Student: The target is a bacterial DUF1643 domain-containing protein.

Target sequence: MARAEELRALEPASGAVISDCGLYRYRLWRRWGAGPTCVFIMLNPSTADAKQDDPTIRRCIGFAKREGCGGLVVANLFAYRATSPKDMKAASDPVGPKNDEHLRWCADLATGPVIAGWGTHGSFMGRAAVVRRMLSGRISHLGLTAAGEPRHPLYLKGDAILRALAAEKEGESDAP

Starting binder: QSLDEMLEKEERAWKQAMKILIERLYRKKGLPPPSSDEDEDELGEELEAEVPPQEAERVIEEPYRAQ

A model of the two together, with the target as the first chain:
Amino acid sequence: MARAEELRALEPASGAVISDCGLYRYRLWRRWGAGPTCVFIMLNPSTADAKQDDPTIRRCIGFAKREGCGGLVVANLFAYRATSPKDMKAASDPVGPKNDEHLRWCADLATGPVIAGWGTHGSFMGRAAVVRRMLSGRISHLGLTAAGEPRHPLYLKGDAILRALAAEKEGESDAP
Amino acid sequence: QSLDEMLEKEERAWKQAMKILIERLYRKKGLPPPSSDEDEDELGEELEAEVPPQEAERVIEEPYRAQ
Repeated sequence: MARAEELRALEPASGAVISDCGLYRYRLWRRWGAGPTCVFIMLNPSTADAKQDDPTIRRCIGFAKREGCGGLVVANLFAYRATSPKDMKAASDPVGPKNDEHLRWCADLATGPVIAGWGTHGSFMGRAAVVRRMLSGRISHLGLTAAGEPRHPLYLKGDAILRALAAEKEGESDAP
Repeated sequence: QSLDEMLEKEERAWKQAMKILIERLYRKKGLPPPSSDEDEDELGEELEAEVPPQEAERVIEEPYRAQ
């Protein structure tokens, strides 16, 4: 059985898994050093690809580095590539036929934290609840919205505190 | 050049963009911009509730495109 460190050595430092039809991005990854692999689970991919980052990816890299990680994998609640939630929600299959298997694989690959950051739209189609159940006990977050969804990293200060998802039900439901 | 330098530059651009977005939001509400004593975490929550990530990303990138 190959270890995660050995698998990272075999993959390029930057890349993405995009479906044959081009409509879905199941994973995006970046590597900048040795050390654990952080996973962020976001709402849906935009136009960022194997080589180009957007501000969201750069914020995720910052949080991953803060946590002592040398790599980042980004997965999504919905794998459908869209630049707006409206277009994603209009797709006939916004989740994507292979997205659940990629989400499980990413969580299993992680040697650092698995962090949710999908924001308020994550409740669409009950998707956030499905993924929270699928990966129960394995997800952390950097803060919750008033509605209880993991906050998007673009709106978080760099010193936001990483917390386990289950612990937040006992602590704070409406405070930053 | 280095990852640390890139992240420091990104943090500065991010702080600038969040300030711009908050000022726009408060102007839209007819309020003066918040004072320096406002909790930055609470301001971020207000932005997340009102400003889509795509708009926030555009503001973060604007200074670099204008140069």

All structures and shifts in binding here come from computation, not measurement.

The first round changes the binder's Pro63 to Phe, in helix 3, where the proline makes no lasting contact with the target. What happens?

Tutor: The change is predicted to stabilize the complex, and becomes the baseline. Phe63 makes no lasting contact either, so its contacts don't explain the gain. Removing a proline may help the helix form.

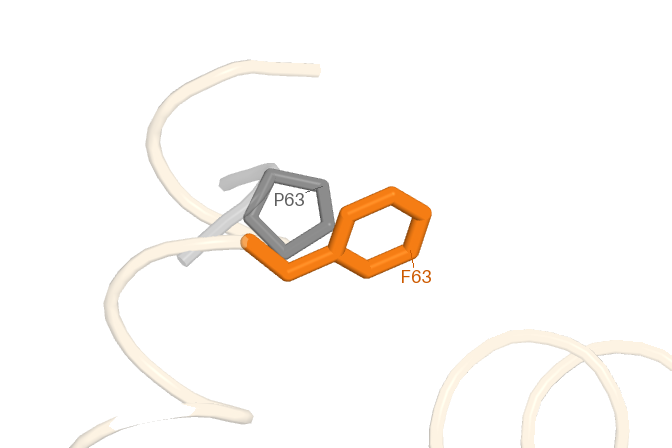
Pro63 to Phe, with the old side chain gray and the new one orange; target residues, blue in the close-ups, are too distant to appear here. Each close-up shows one of several predicted models, with close polar atoms joined by dashes; some don't hold up in repeat predictions, and the text doesn't count them.

Student: Next come Glu10 to Arg in helix 1 and Leu47 to Asn in helix 2. Glu10 grazes the target's Arg59 and Gly62, while Leu47 rests against its Tyr155.

Tutor: The pair is predicted to be severely damaging. Arg10 puts a positive charge beside the target's Arg58, and Asn47 loses the tyrosine. Repulsion, lost packing or both could be responsible.

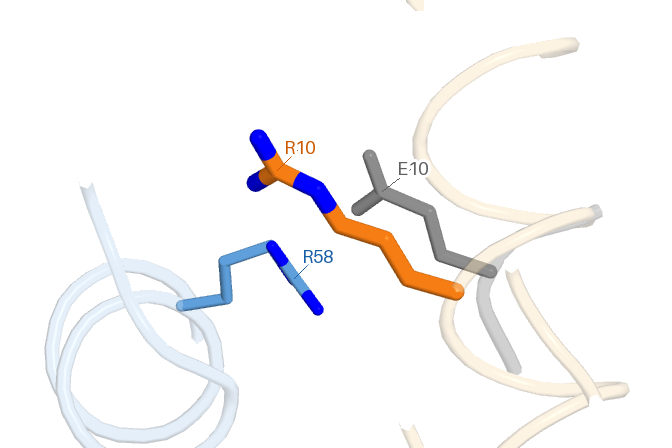
Glu10 to Arg beside target Arg58, with the old binder superimposed on the new pose.

Student: What about Trp14 to Tyr with Gly44 to Ile? Trp14, in helix 1, touches the target's Arg59, Tyr155, Leu156 and Lys157 and hydrogen-bonds to its Leu154 backbone. Gly44's backbone, in helix 2, bonds to the target's Arg151.

Tutor: They are predicted to be tolerated, without a gain, so the baseline stays. Tyr14 keeps the Arg59 contact and the backbone bond, while Ile44 meets Tyr155. The smaller ring may preserve what matters, though Ile44 could be compensating.

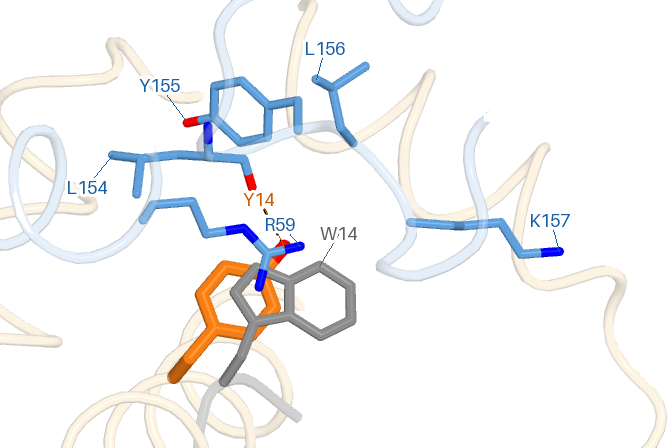
Trp14 to Tyr among target Arg59 and Leu154 through Lys157.

Student: And Trp14 to His alone, at that same site by the target's Arg59 and Leu154?

Tutor: Predicted stability is about the same. His14 lies against Arg59 and Leu154 and bonds to the backbones of Leu154 and Leu156. A smaller aromatic hydrogen-bond donor apparently suffices.

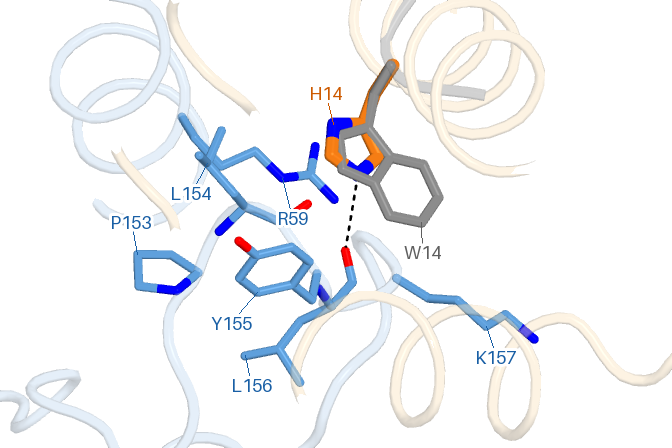
Trp14 to His among target Arg59 and Pro153 through Lys157.

Student: The binder's Glu46, in helix 2, has no regular partner on the target. How does Glu46 to Leu fare?

Tutor: It is predicted to be neutral. Leu46 finds no partner either, so the added hydrophobic surface probably goes unused.

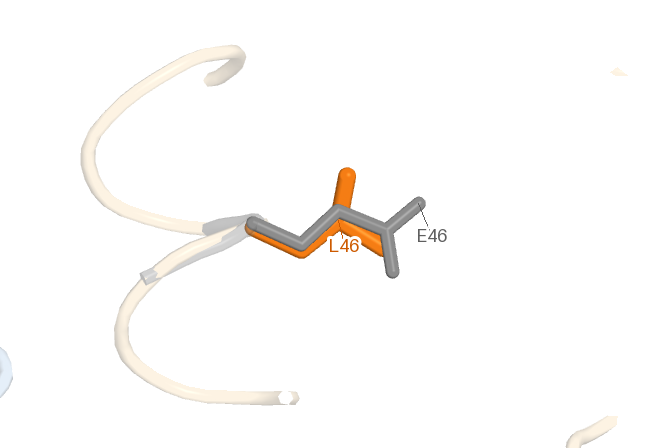
Glu46 to Leu, with no target residue near enough to draw.

Student: Now take Trp14 to Glu with Glu57 to His. Trp14 has its bond to the target's Leu154. Glu57, in helix 3, bonds to the target's Ser46 and Thr56, touches Pro55 and sits near the like-charged Asp54.

Tutor: This combination is predicted to destabilize the complex. Glu14 forms a salt bridge with Arg59 but loses the Leu154 bond, while His57 retains Pro55 and Thr56. I suspect the missing ring at position 14, but neither change is isolated.

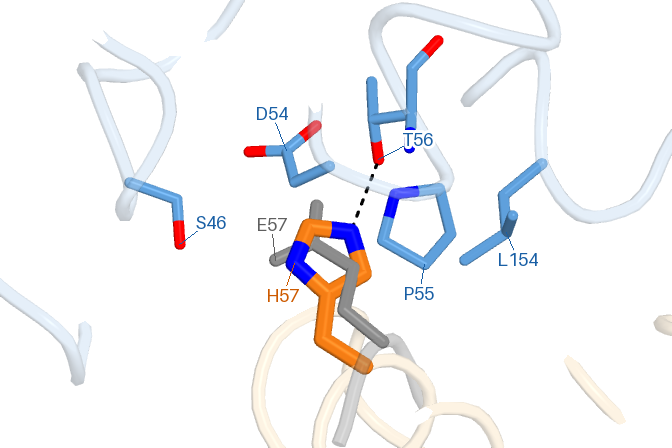
Glu57 to His near target Ser46, Asp54, Pro55, Thr56 and Leu154.

Student: What of Glu11 to Gln with Glu48 to Leu? Glu11, in helix 1, forms a salt bridge with the target's Arg59. Glu48, in helix 2, forms one with Arg151, touches Tyr155 and bonds to the His152 backbone.

Tutor: Together they are predicted to be tolerated, leaving the baseline in place. Gln11 still hydrogen-bonds to Arg59, and Leu48 keeps only Tyr155. Neither salt bridge seems essential, perhaps because exposed charges interact well with water anyway.

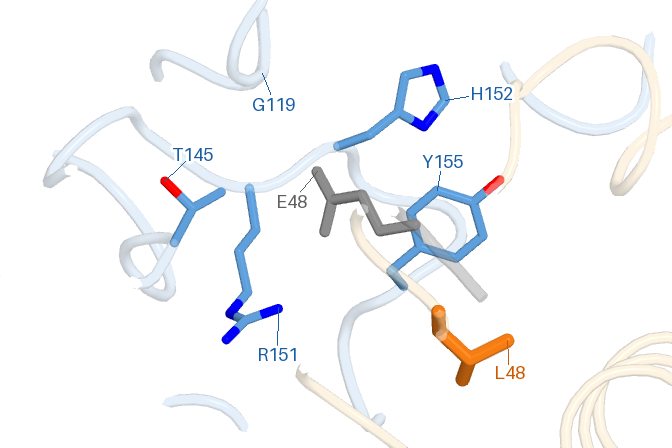
Glu48 to Leu near target Thr145, Arg151, His152 and Tyr155.

Student: How about Gly44 to Glu, where the glycine's backbone bonds to the target's Arg151?

Tutor: Little difference is predicted. Glu44 pairs with the target's Lys157, but the salt bridge from the binder's Glu45 to Arg151 disappears, so the effects may cancel.

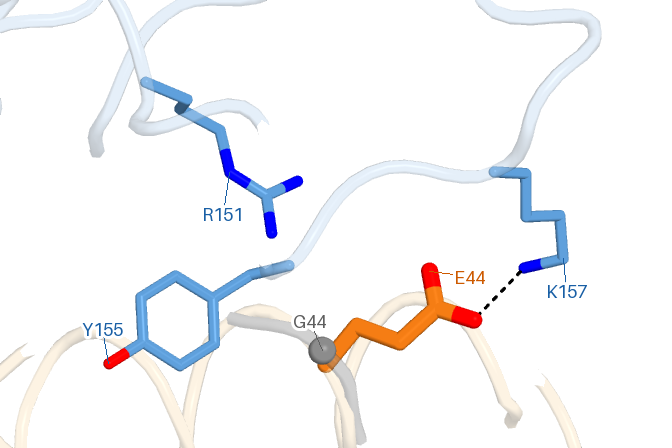
Gly44 to Glu near target Arg151, Tyr155 and Lys157.

Student: Suppose the only change is Leu47 to Lys, replacing the leucine against the target's Tyr155.

Tutor: That is predicted to be damaging. Lys47 fails to hold the tyrosine, and the binder's Gly44 and Glu45 lose their bonds to Arg151. Leucine's nonpolar contact with the ring may anchor this stretch of helix 2.

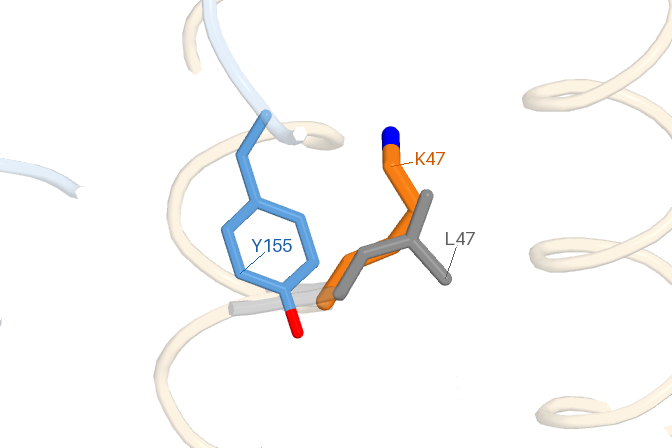
Leu47 to Lys beside target Tyr155.

Student: Then there is Glu10 to Ser with Glu45 to Leu. Glu10 only brushes the target's Arg59 and Gly62, and Glu45, in helix 2, has its salt bridge to Arg151.

Tutor: These are predicted to be advantageous, and both join Phe63 in the baseline. Ser10 touches the target's Arg58, and Leu45 lies against Arg151. Leucine may suit the nonpolar part of arginine's side chain, and a small serine may let helix 1 settle differently, but the credit can't be divided.

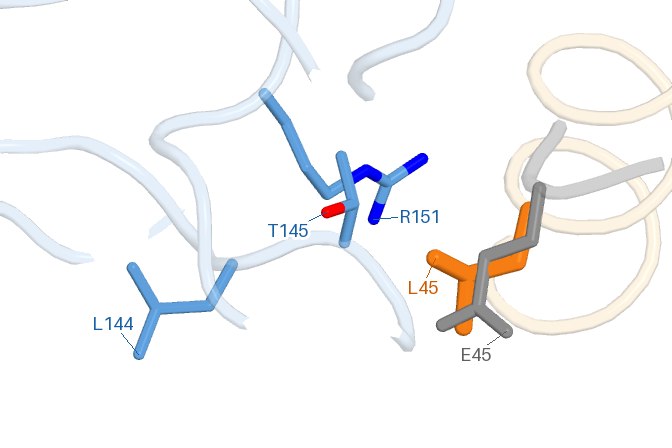
Glu45 to Leu near target Leu144, Thr145 and Arg151.

Student: What follows from Asp41 to Ser with Leu47 to His? In helix 2, Asp41 forms a salt bridge with the target's Arg151, and Leu47 still meets its Tyr155.

Tutor: The prediction is that they destabilize the complex. Ser41 touches the target's Lys157 instead, and His47 loses Tyr155. That fits a need for leucine there, although the lost salt bridge could contribute.

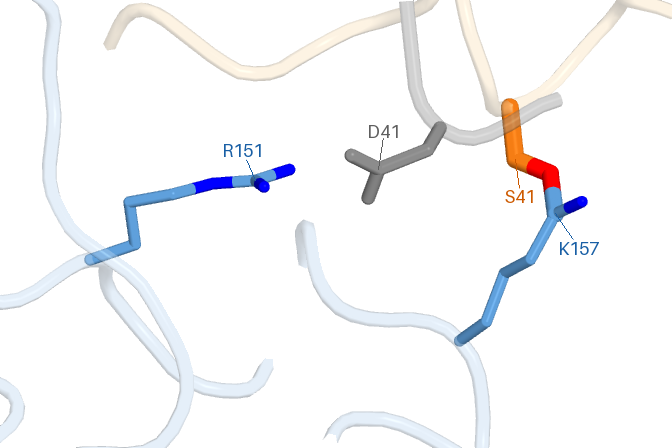
Asp41 to Ser near target Arg151 and Lys157.

Student: The binder's Ile60, in helix 3, leans on the target's Pro55. What does Ile60 to Ser do?

Tutor: It is predicted to be tolerated, with no advantage. Serine still reaches Pro55, suggesting that this contact needs little bulk.

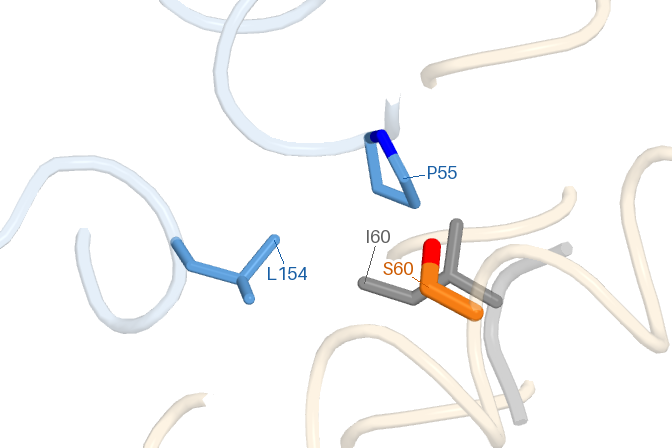
Ile60 to Ser near target Pro55 and Leu154.

Student: And Glu57 to Ala? The glutamate now touches the target's Pro55 and Leu154 and bonds to Thr56, close to Asp54.

Tutor: Predicted binding hardly moves. Ala57 keeps only Pro55. Relief from repulsion by Asp54 might offset the lost hydrogen bonds, or those bonds may contribute little.

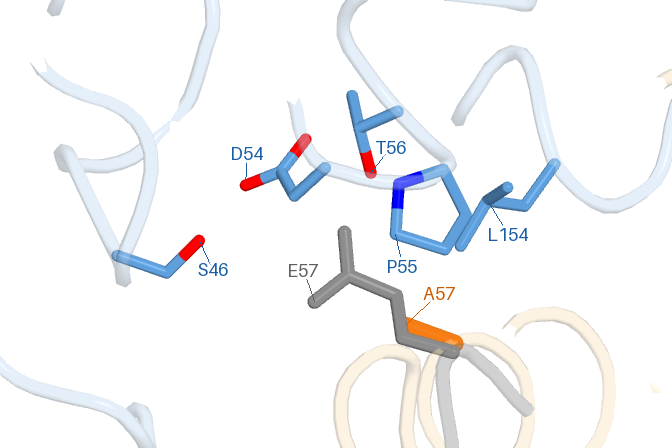
Glu57 to Ala near target Asp54, Pro55, Thr56 and Leu154.

Student: What if the change is Ile60 to Val, again against the target's Pro55?

Tutor: Valine is predicted to be neutral too. It retains Pro55, and the binder's Ala56 picks up the target's Leu154. As with serine, size seems to matter little.

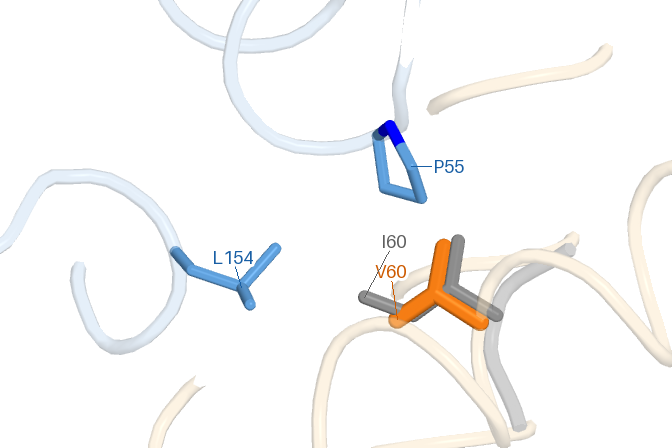
Ile60 to Val near target Pro55 and Leu154.

Student: Consider Leu47 to Ser with Tyr64 to Asp. Leu47 contacts the target's Tyr155, and Tyr64, in helix 3, lies along its Arg58.

Tutor: This round is predicted to destabilize the complex greatly. Asp64 gains a salt bridge to Arg58, but Ser47 loses Tyr155, and the hold of the binder's Leu45 and Glu48 on Arg151 loosens. The missing leucine is a likely cause, and losing Tyr64's ring may add to it.

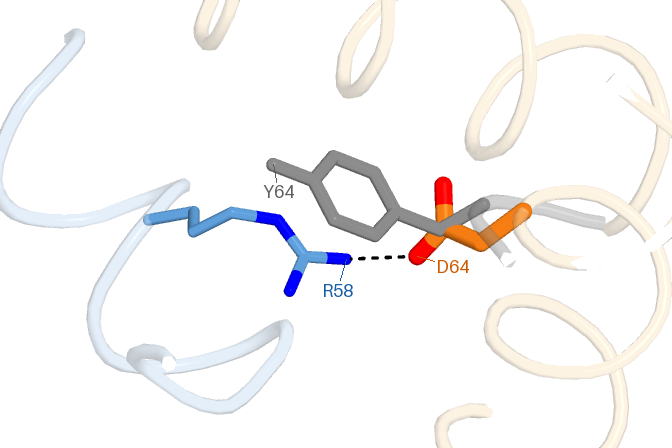
Tyr64 to Asp beside target Arg58.

Student: How do Glu40 to Lys and Glu57 to Asp fare? Glu40, in helix 2, touches the target's Lys157, and Glu57 has its Pro55, Thr56 and Leu154 contacts.

Tutor: Both together are predicted to be tolerated, and the baseline stands. Lys40 only skims Lys157, while Asp57 keeps Pro55 and the Thr56 bonds, still near Asp54. The lost contacts are probably minor.

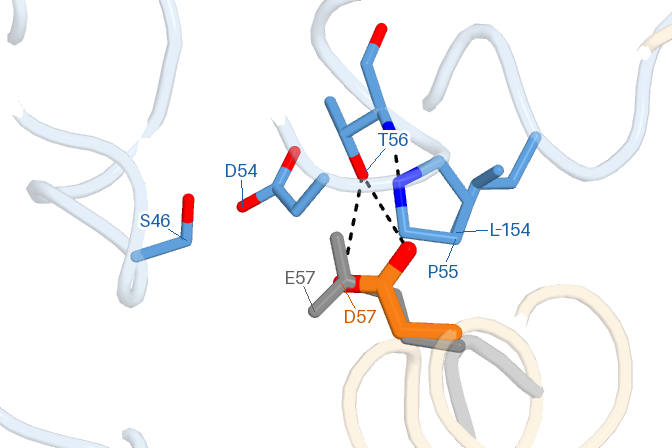
Glu57 to Asp near target Asp54, Pro55, Thr56 and Leu154.

Student: Which design is best overall?

Tutor: The one carrying Pro63 to Phe, Glu10 to Ser and Glu45 to Leu. It is predicted to form a much more stable complex than the starting binder, with a confidently modelled interface.

Final binder: QSLDEMLEKSERAWKQAMKILIERLYRKKGLPPPSSDEDEDELGLELEAEVPPQEAERVIEEFYRAQ

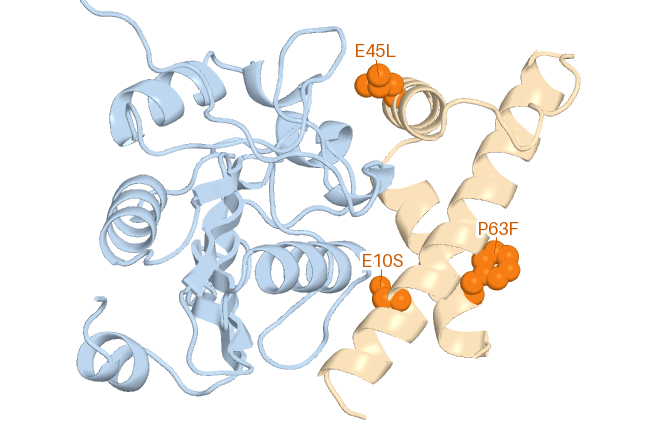
The final complex, with the target pale blue, the binder pale orange and the changed side chains as orange spheres.

Student: So what does this target want from a binder?

Tutor: The predictions most clearly favor Leu47 against the target's Tyr155, which the binder's Glu48, Ala56 and the backbone of residues 51 and 52 also engage. Every polar or charged replacement at 47 loses that contact and comes with weaker predicted binding, though only lysine is tested alone.

At binder position 14, they favor an aromatic hydrogen-bond donor that reaches the target's Arg59 and Leu154 backbone. Ser10 by the target's Arg58 and Leu45 by its Arg151 are favored as a pair, and Phe is preferred to Pro at 63. Binder positions 57 and 60 accept smaller side chains.

Arg10, Glu14, His57, Ser41 and Asp64 deserve caution, though each appears only in a damaging pair. Above all, the predictions favor preserving the packing around Tyr155, and adding a salt bridge is no guarantee of a gain.